# A helical minibinder against arylmalonate decarboxylase

A threonine lies beside a cysteine in a loop of the target, arylmalonate decarboxylase from Ferroplasmaceae, directly under the second helix of a 78-residue minibinder. All structures and binding effects described here come from computation, and none from experiment.

Target sequence: MWLGTPYIKERTDEEKAYFAGKGFNVTGSCGLNKVYALDIADTELDEIRAMIDKNIDSVKNSEIIYISCTAMTTSKILDKLSIIYRKPVISENSAILWKISRITGNPVKIPGLQYI

Starting binder: SREEILRKIKELLRKVFKSMKKELRKRKHVRGAEPLIKRSFKSIYEELLEAGIPGVSAEDLKAIFEDVMEEIMAEDEN

Folding the sequences together gives this model.
């Protein structure tokens, strides 16, 4: 997996270690170095694309792109990134939807999984 | 049952937002945690409405999210 965050390097490294501890092969990571909540929440698609493009070799080596922070990711952004990079792109929002689909017993479309 | 499904969804969301609030309060990497929590609430709420969860109405989701938001924000007084 490849990890993208809005956070400073210290937090990005902590999240990388978390996923590595869960058994993921984290091929790379990058943060946008934002500190203020409104800056994080106002993150745009082009900022996320620039972050991924800057690290494209490690992204290409991954099976999945994980974008951290529910406040900055929407289903539309995840779907667009998945199309651009031809990979699954997920966030915490994706996990919440998946858990709800299991509670209801009904399938729910999960953003960012279009190439599955 | 419908009531049990709604209770489970509410409990899931309560756990998610309590964990998020604790994480943001403990860490110094983000300033203004409350606006970020509120944006996360809005983001998740809108995504669930757009997904159209079978057996869960828009009114059900609104009630769940209002209850969870009120609970999470009230904890700031302690």
């Amino acid at each position: 997996m490849w990890l993208g965050t809005p956070y400073i390097k210290e937090r990005t490294d902590e999240e990388k270690a978390y996923f590595a501890g869960k058994g993921f092969n984290v091929t790379g990571s990058c943060g946008l170095n934002k500190v203020y909540a409104l800056d994080i929440a106002d993150t745009e698609l082009d900022e996320i694309r620039a972050m991924i493009d800057k690290n494209i070799d490690s992204v290409k080596n991954s099976e999945i792109i994980y974008i951290s922070c529910t406040a900055m990711t929407t289903s539309k952004i995840l779907d667009k990134l998945s199309i651009i990079y031809r990979k699954p792109v997920i966030s915490e929002n994706s996990a919440i939807l998946w858990k709800i689909s299991r509670i209801t017993g009904n399938p729910v479309k999960i953003p960012g999984l279009q190439y599955i | 049952s419908r009531e049990e499904i709604l209770r489970k969804i509410k409990e899931l969301l309560r756990k998610v937002f309590k964990s998020m609030k604790k994480e943001l309060r403990k860490r110094k990497h983000v300033r203004g945690a409350e606006p970020l929590i509120k944006r996360s609430f809005k983001s998740i709420y809108e995504e669930l409405l757009e997904a159209g969860i079978p057996g869960v109405s828009a009114e059900d989701l609104k009630a769940i999210f209002e209850d969870v938001m009120e609970e999470i924000m009230a904890e700031d007084e302690n």

That threonine is target T70. Nearby, both binder helices meet the target helix bearing I96, I100 and I103, while their connecting loop runs past target Y7 and V35. Each design alters the working design, the best so far. Residues belong to the binder unless identified as the target's.

## The first helix and the loops

The first design, E23K, replaces a glutamate that forms a salt bridge with target R11. Computed binding is about the same. The lysine only grazes R11, suggesting that the bridge is dispensable.

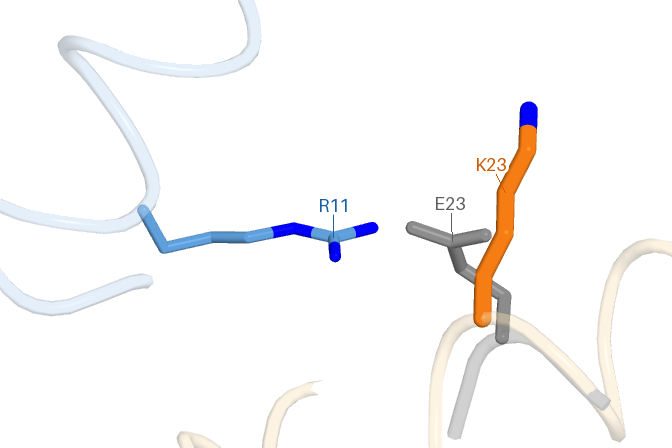
E23K beside target R11, with the old side chain gray, the new one orange and target residues blue. Here and below, any dashes link polar atoms that lie close in one sampled model; a bond that most other predictions lack is treated as absent in the text.

K8R changes a first-helix lysine that rests on target I103. The substitution is predicted to be harmless. Arginine keeps the contact, probably through a similar aliphatic stem.

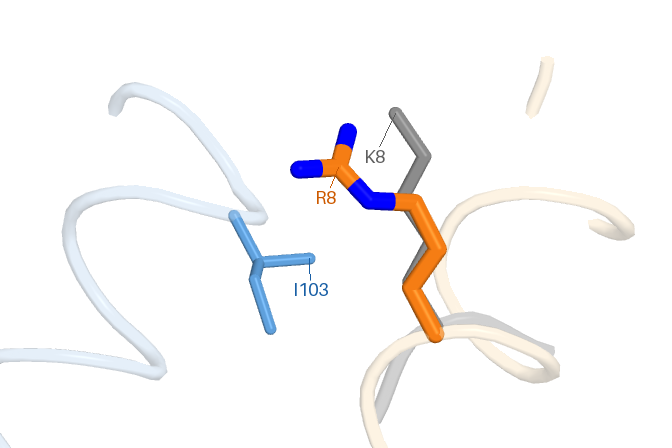
K8R beside target I103.

In the loop after the second helix, I53L alters a side chain touching target I100 and T104. The predicted effect is neutral. Leucine retains only I100, so the contact with T104 appears to matter little.

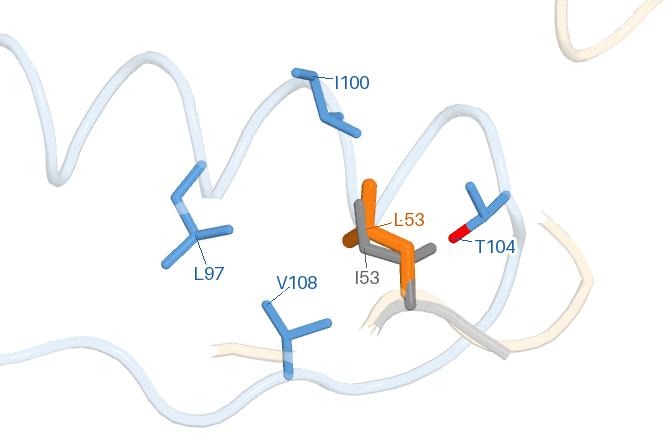
I53L with target L97, I100, T104 and V108.

H29F replaces a connecting-loop histidine lying against target Y7, I8 and R11. By the model, this design is about as likely to bind. Phenylalanine meets target I8, R11 and E14, apparently an even exchange.

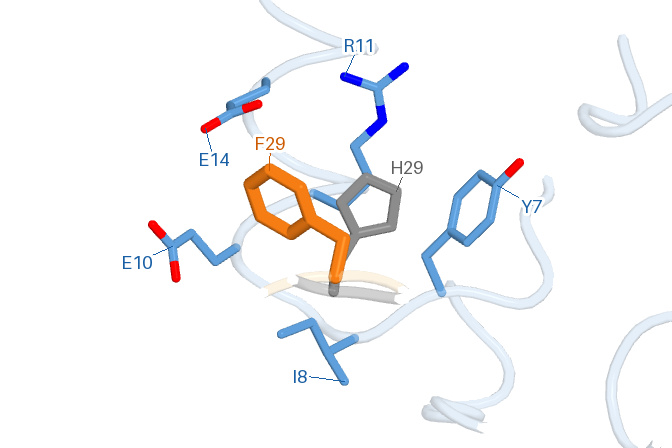
H29F with target Y7, I8, R11 and E14.

H29Y puts tyrosine in place of the same histidine. Computed binding holds steady. The ring touches target I8, E10, R11 and E14 and hydrogen-bonds to E14, a bond that may only repay the cost of displacing water. The starting sequence remains the working design.

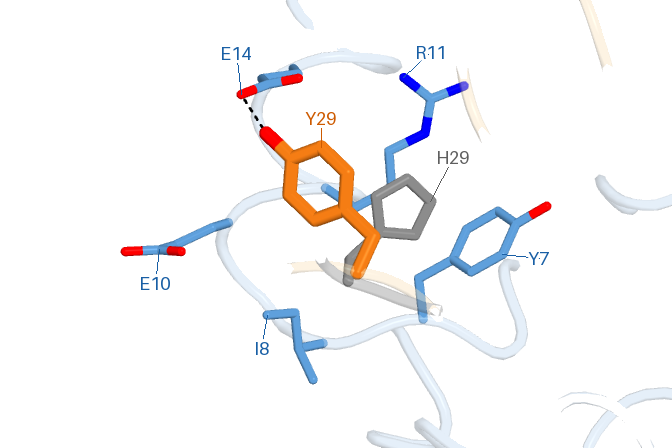
H29Y with target Y7, I8, E10, R11 and E14.

## The faces of the two helices

I44Y enlarges a second-helix residue seated against target T70 and I96. This design is predicted to bind more weakly. Tyrosine keeps both contacts and adds a hydrogen bond to target N93, but its ring may be too bulky for the helix to settle well.

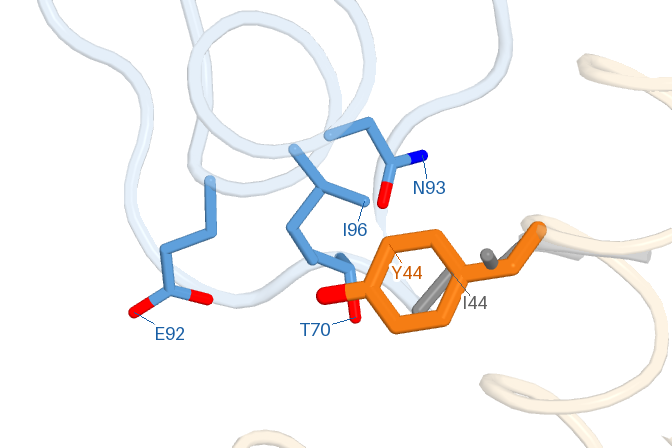
I44Y with target T70, E92, N93 and I96.

In M20I + R39Y + E50Y, the original M20 and E50 only brush target T70 and S75, respectively, whereas R39 bonds to the backbone of target A41 and pairs with target D42. The predicted effect is negative. Y39 lies on target L38 and A41 without those polar links, and Y50 reaches target S75, D79 and P111. Salt bridges to target R11 and E14 also disappear. Lost charge pairing may outweigh the new packing, though no single substitution can be blamed.

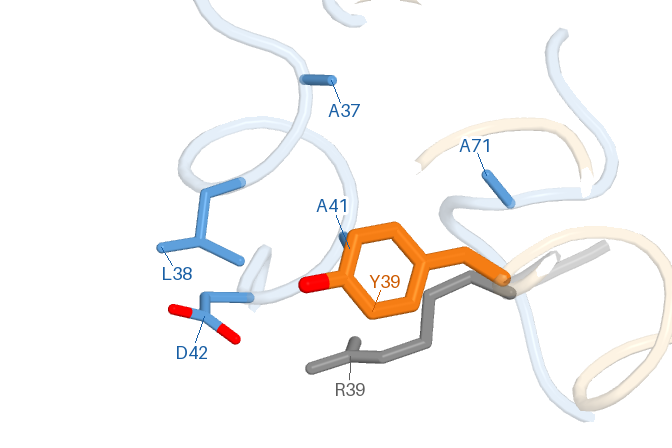
R39Y with target L38, A41 and D42.

L12F replaces a first-helix leucine touching target K99 and I103. Computed binding goes up, and this becomes the working design. Phenylalanine additionally reaches target I96 and I100, and neighboring L13 now meets I100 too. The broader ring probably covers this hydrophobic stripe more completely.

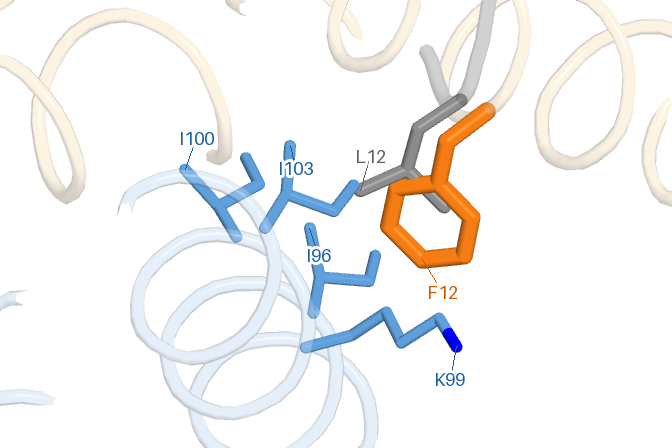
L12F with target I96, K99, I100 and I103.

I44V + E47D + L48V shortens three second-helix side chains. I44 touches target T70 and I96, E47 hydrogen-bonds to target T74 and N93, and L48 rests on target L97 and I100. The combination is predicted to be harmless, and is not retained. Both valines keep their partners, while D47 bonds to target S75 and N93. Contacts gained by I53 may offset those lost by L13, S43 and A51.

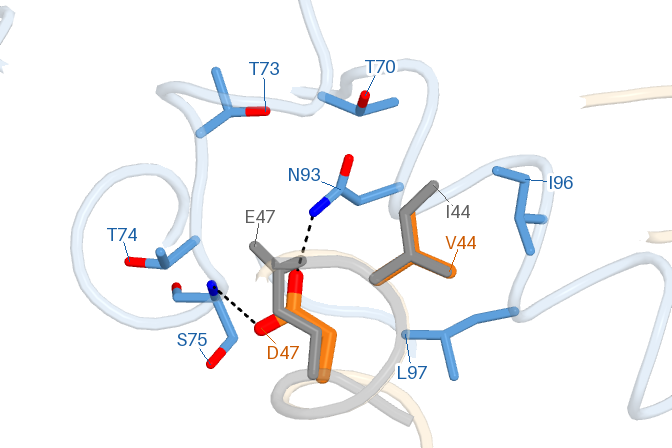
E47D and I44V with target T70, T74, S75, N93 and I96.

K8R returns, now alongside F12, with the lysine still against target I103. Again, computed binding hardly moves. Arginine makes the same contact and apparently adds nothing.

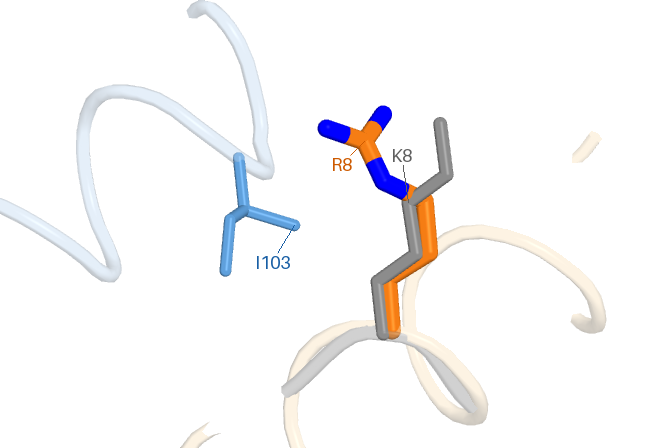
K8R next to target I103.

K8H swaps that lysine on target I103 for a shorter, largely uncharged ring. The predicted effect is neutral. Histidine also touches I103, suggesting that neither length nor charge is critical here.

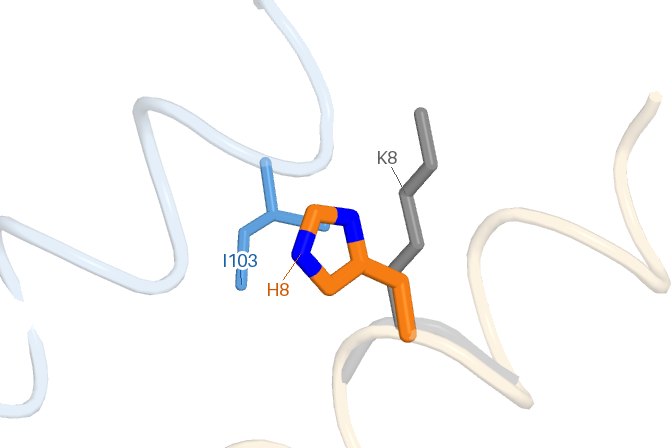
K8H next to target I103.

Early in the second helix, L36F replaces a leucine contacting target A37, I40 and A71. The design is predicted to bind more tightly and is carried forward. Phenylalanine sits against target A37, C69 and A71, whose small side chains plausibly leave room for a flat ring.

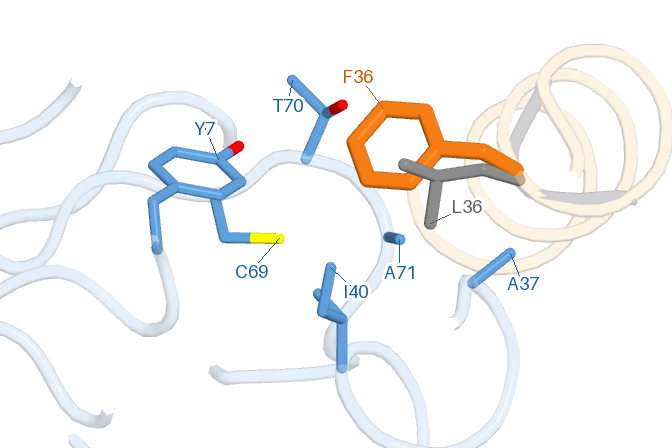
L36F with target Y7, A37, I40, C69 and A71.

## Around the target's V35 and T70 loops

H29F + G32D + E47D changes a histidine on target Y7 and R11, a glycine skimming target A37, and a glutamate bonded to target T74 and N93. The predicted effect is positive, and all three enter the working design. F29 keeps the histidine's partners, and D32 meets target Y36 and bonds to the backbone of target A37. D47 adds hydrogen bonding to target S75, although V30 loses its packing. The short carboxylates may suit these loop backbones, but their contributions are not isolated.

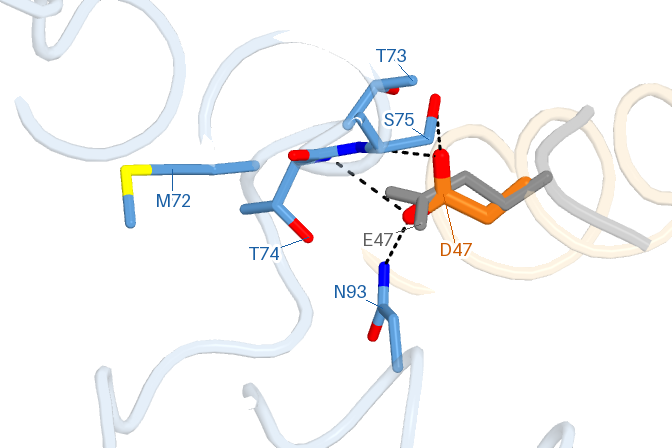
E47D with target T73, T74, S75 and N93.

In I5T + R31K + S57T, I5 initially touches target T104, R31 lies along target V35 and Y36, and S57 has no lasting partner. Computed binding stays level. T5 and K31 preserve the contacts, including a main-chain hydrogen bond between position 31 and target V35, and T57 remains unengaged, which likely explains the tolerance.

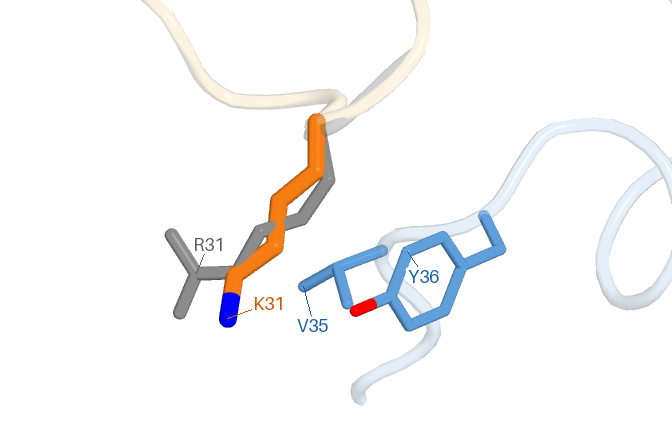
R31K with target V35 and Y36.

S40V replaces a serine that nestles against target T70 and hydrogen-bonds to it. Computed binding goes down sharply. Valine makes only glancing contact with target T70 and A71, and the salt bridges to target R11 and E14 are lost. Removing the hydroxyl and adding a branched group probably unseats the helix.

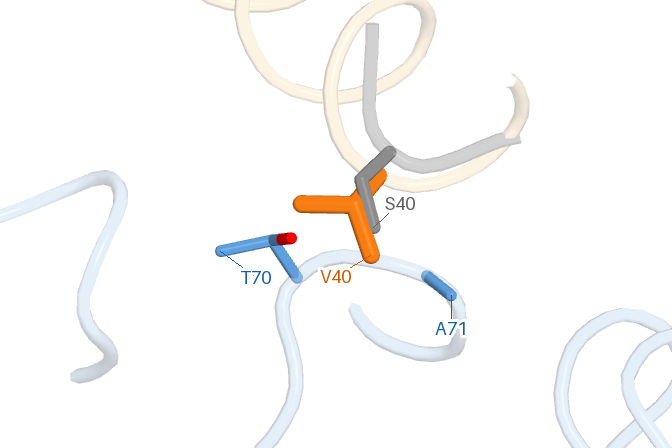
S40V with target T70 and A71.

I44V, now alone, trims the isoleucine on target T70 and I96. The substitution is predicted to be helpful and joins the working design. Valine keeps both partners, while D47 gains packing against target S75 and L48 against target I96. A smaller residue may let the helix sit closer, consistent with the tyrosine result. The earlier neutral combination containing I44V suggests that the benefit depends on the surrounding sequence.

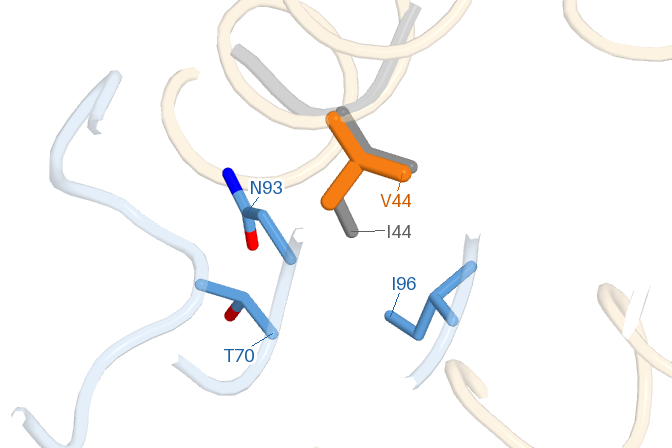
I44V with target T70, N93 and I96.

E46L replaces a glutamate that now scarcely reaches target T73. The design is no more or less likely to bind, by the model. Leucine is equally peripheral and presumably buries little surface.

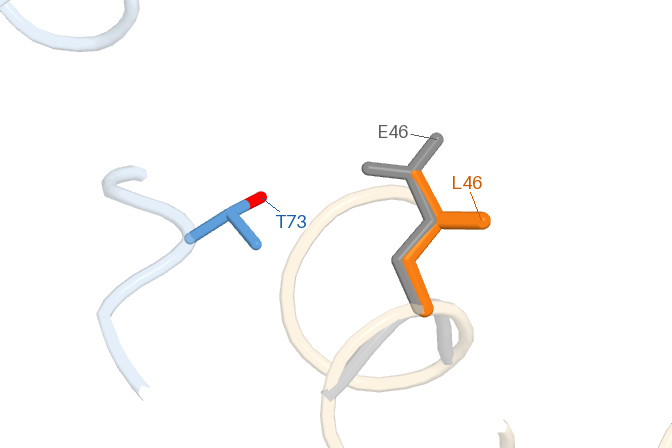
E46L beside target T73.

R39Q changes an arginine whose only steady contact at this stage is target A41. It is predicted to be harmless. Glutamine touches target A41 and A71, implying that the positive charge is unnecessary in this setting.

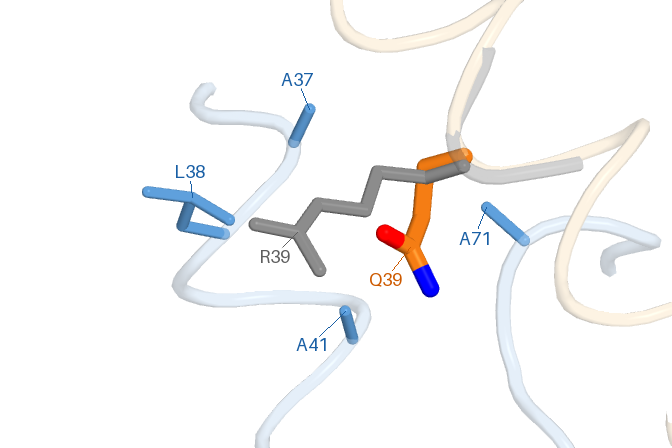
R39Q with target A37, L38, A41 and A71.

R31K, on its own, replaces the arginine lying along target V35 and Y36. Computed binding is essentially unchanged. Lysine keeps the packing and the bond to V35, as expected for a link made between backbones.

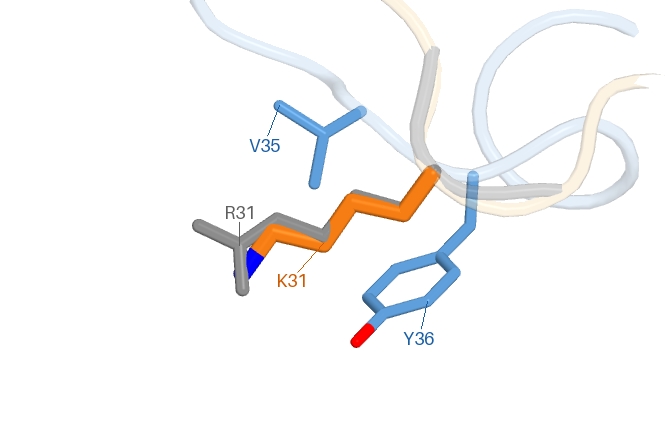
R31K beside target V35 and Y36.

## The interface as a whole

The best design carries L12F + H29F + G32D + L36F + I44V + E47D. It is predicted to bind far more tightly than the starting binder, and its interface is modelled with confidence.

Final binder: SREEILRKIKEFLRKVFKSMKKELRKRKFVRDAEPFIKRSFKSVYEDLLEAGIPGVSAEDLKAIFEDVMEEIMAEDEN

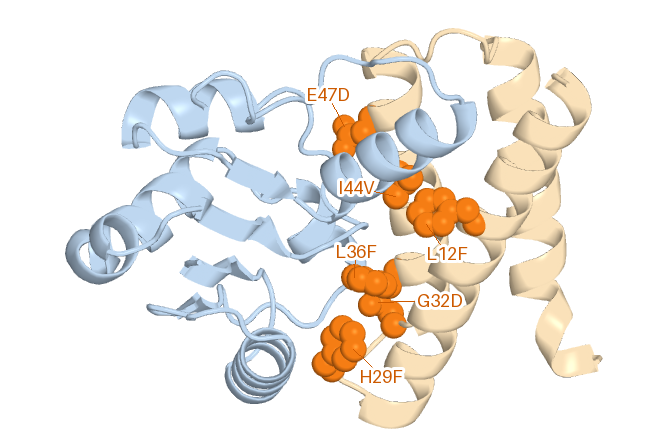
The final complex, with the target pale blue, the binder pale orange and side chains that differ from the start as orange spheres.

The predictions favor hydrophobic coverage on either side of a polar center. Phenylalanine at position 12 covers the target helix from I96 to I103, supported by I9, L13 and L48, while phenylalanine at position 36 sits by target A37, C69 and A71. Between them, target T70 is best served by small residues, a hydrogen-bonding serine at 40 and valine at 44. Aspartates at 32 and 47 bond to target loop backbones and are favored as a group with F29.

Positions 8, 31 and 46 tolerate the alternatives tried, with no predicted gain. The changes to avoid, by the model, are tyrosine at 44, the combination M20I + R39Y + E50Y and, above all, trading the serine at 40 for a branched, nonpolar valine.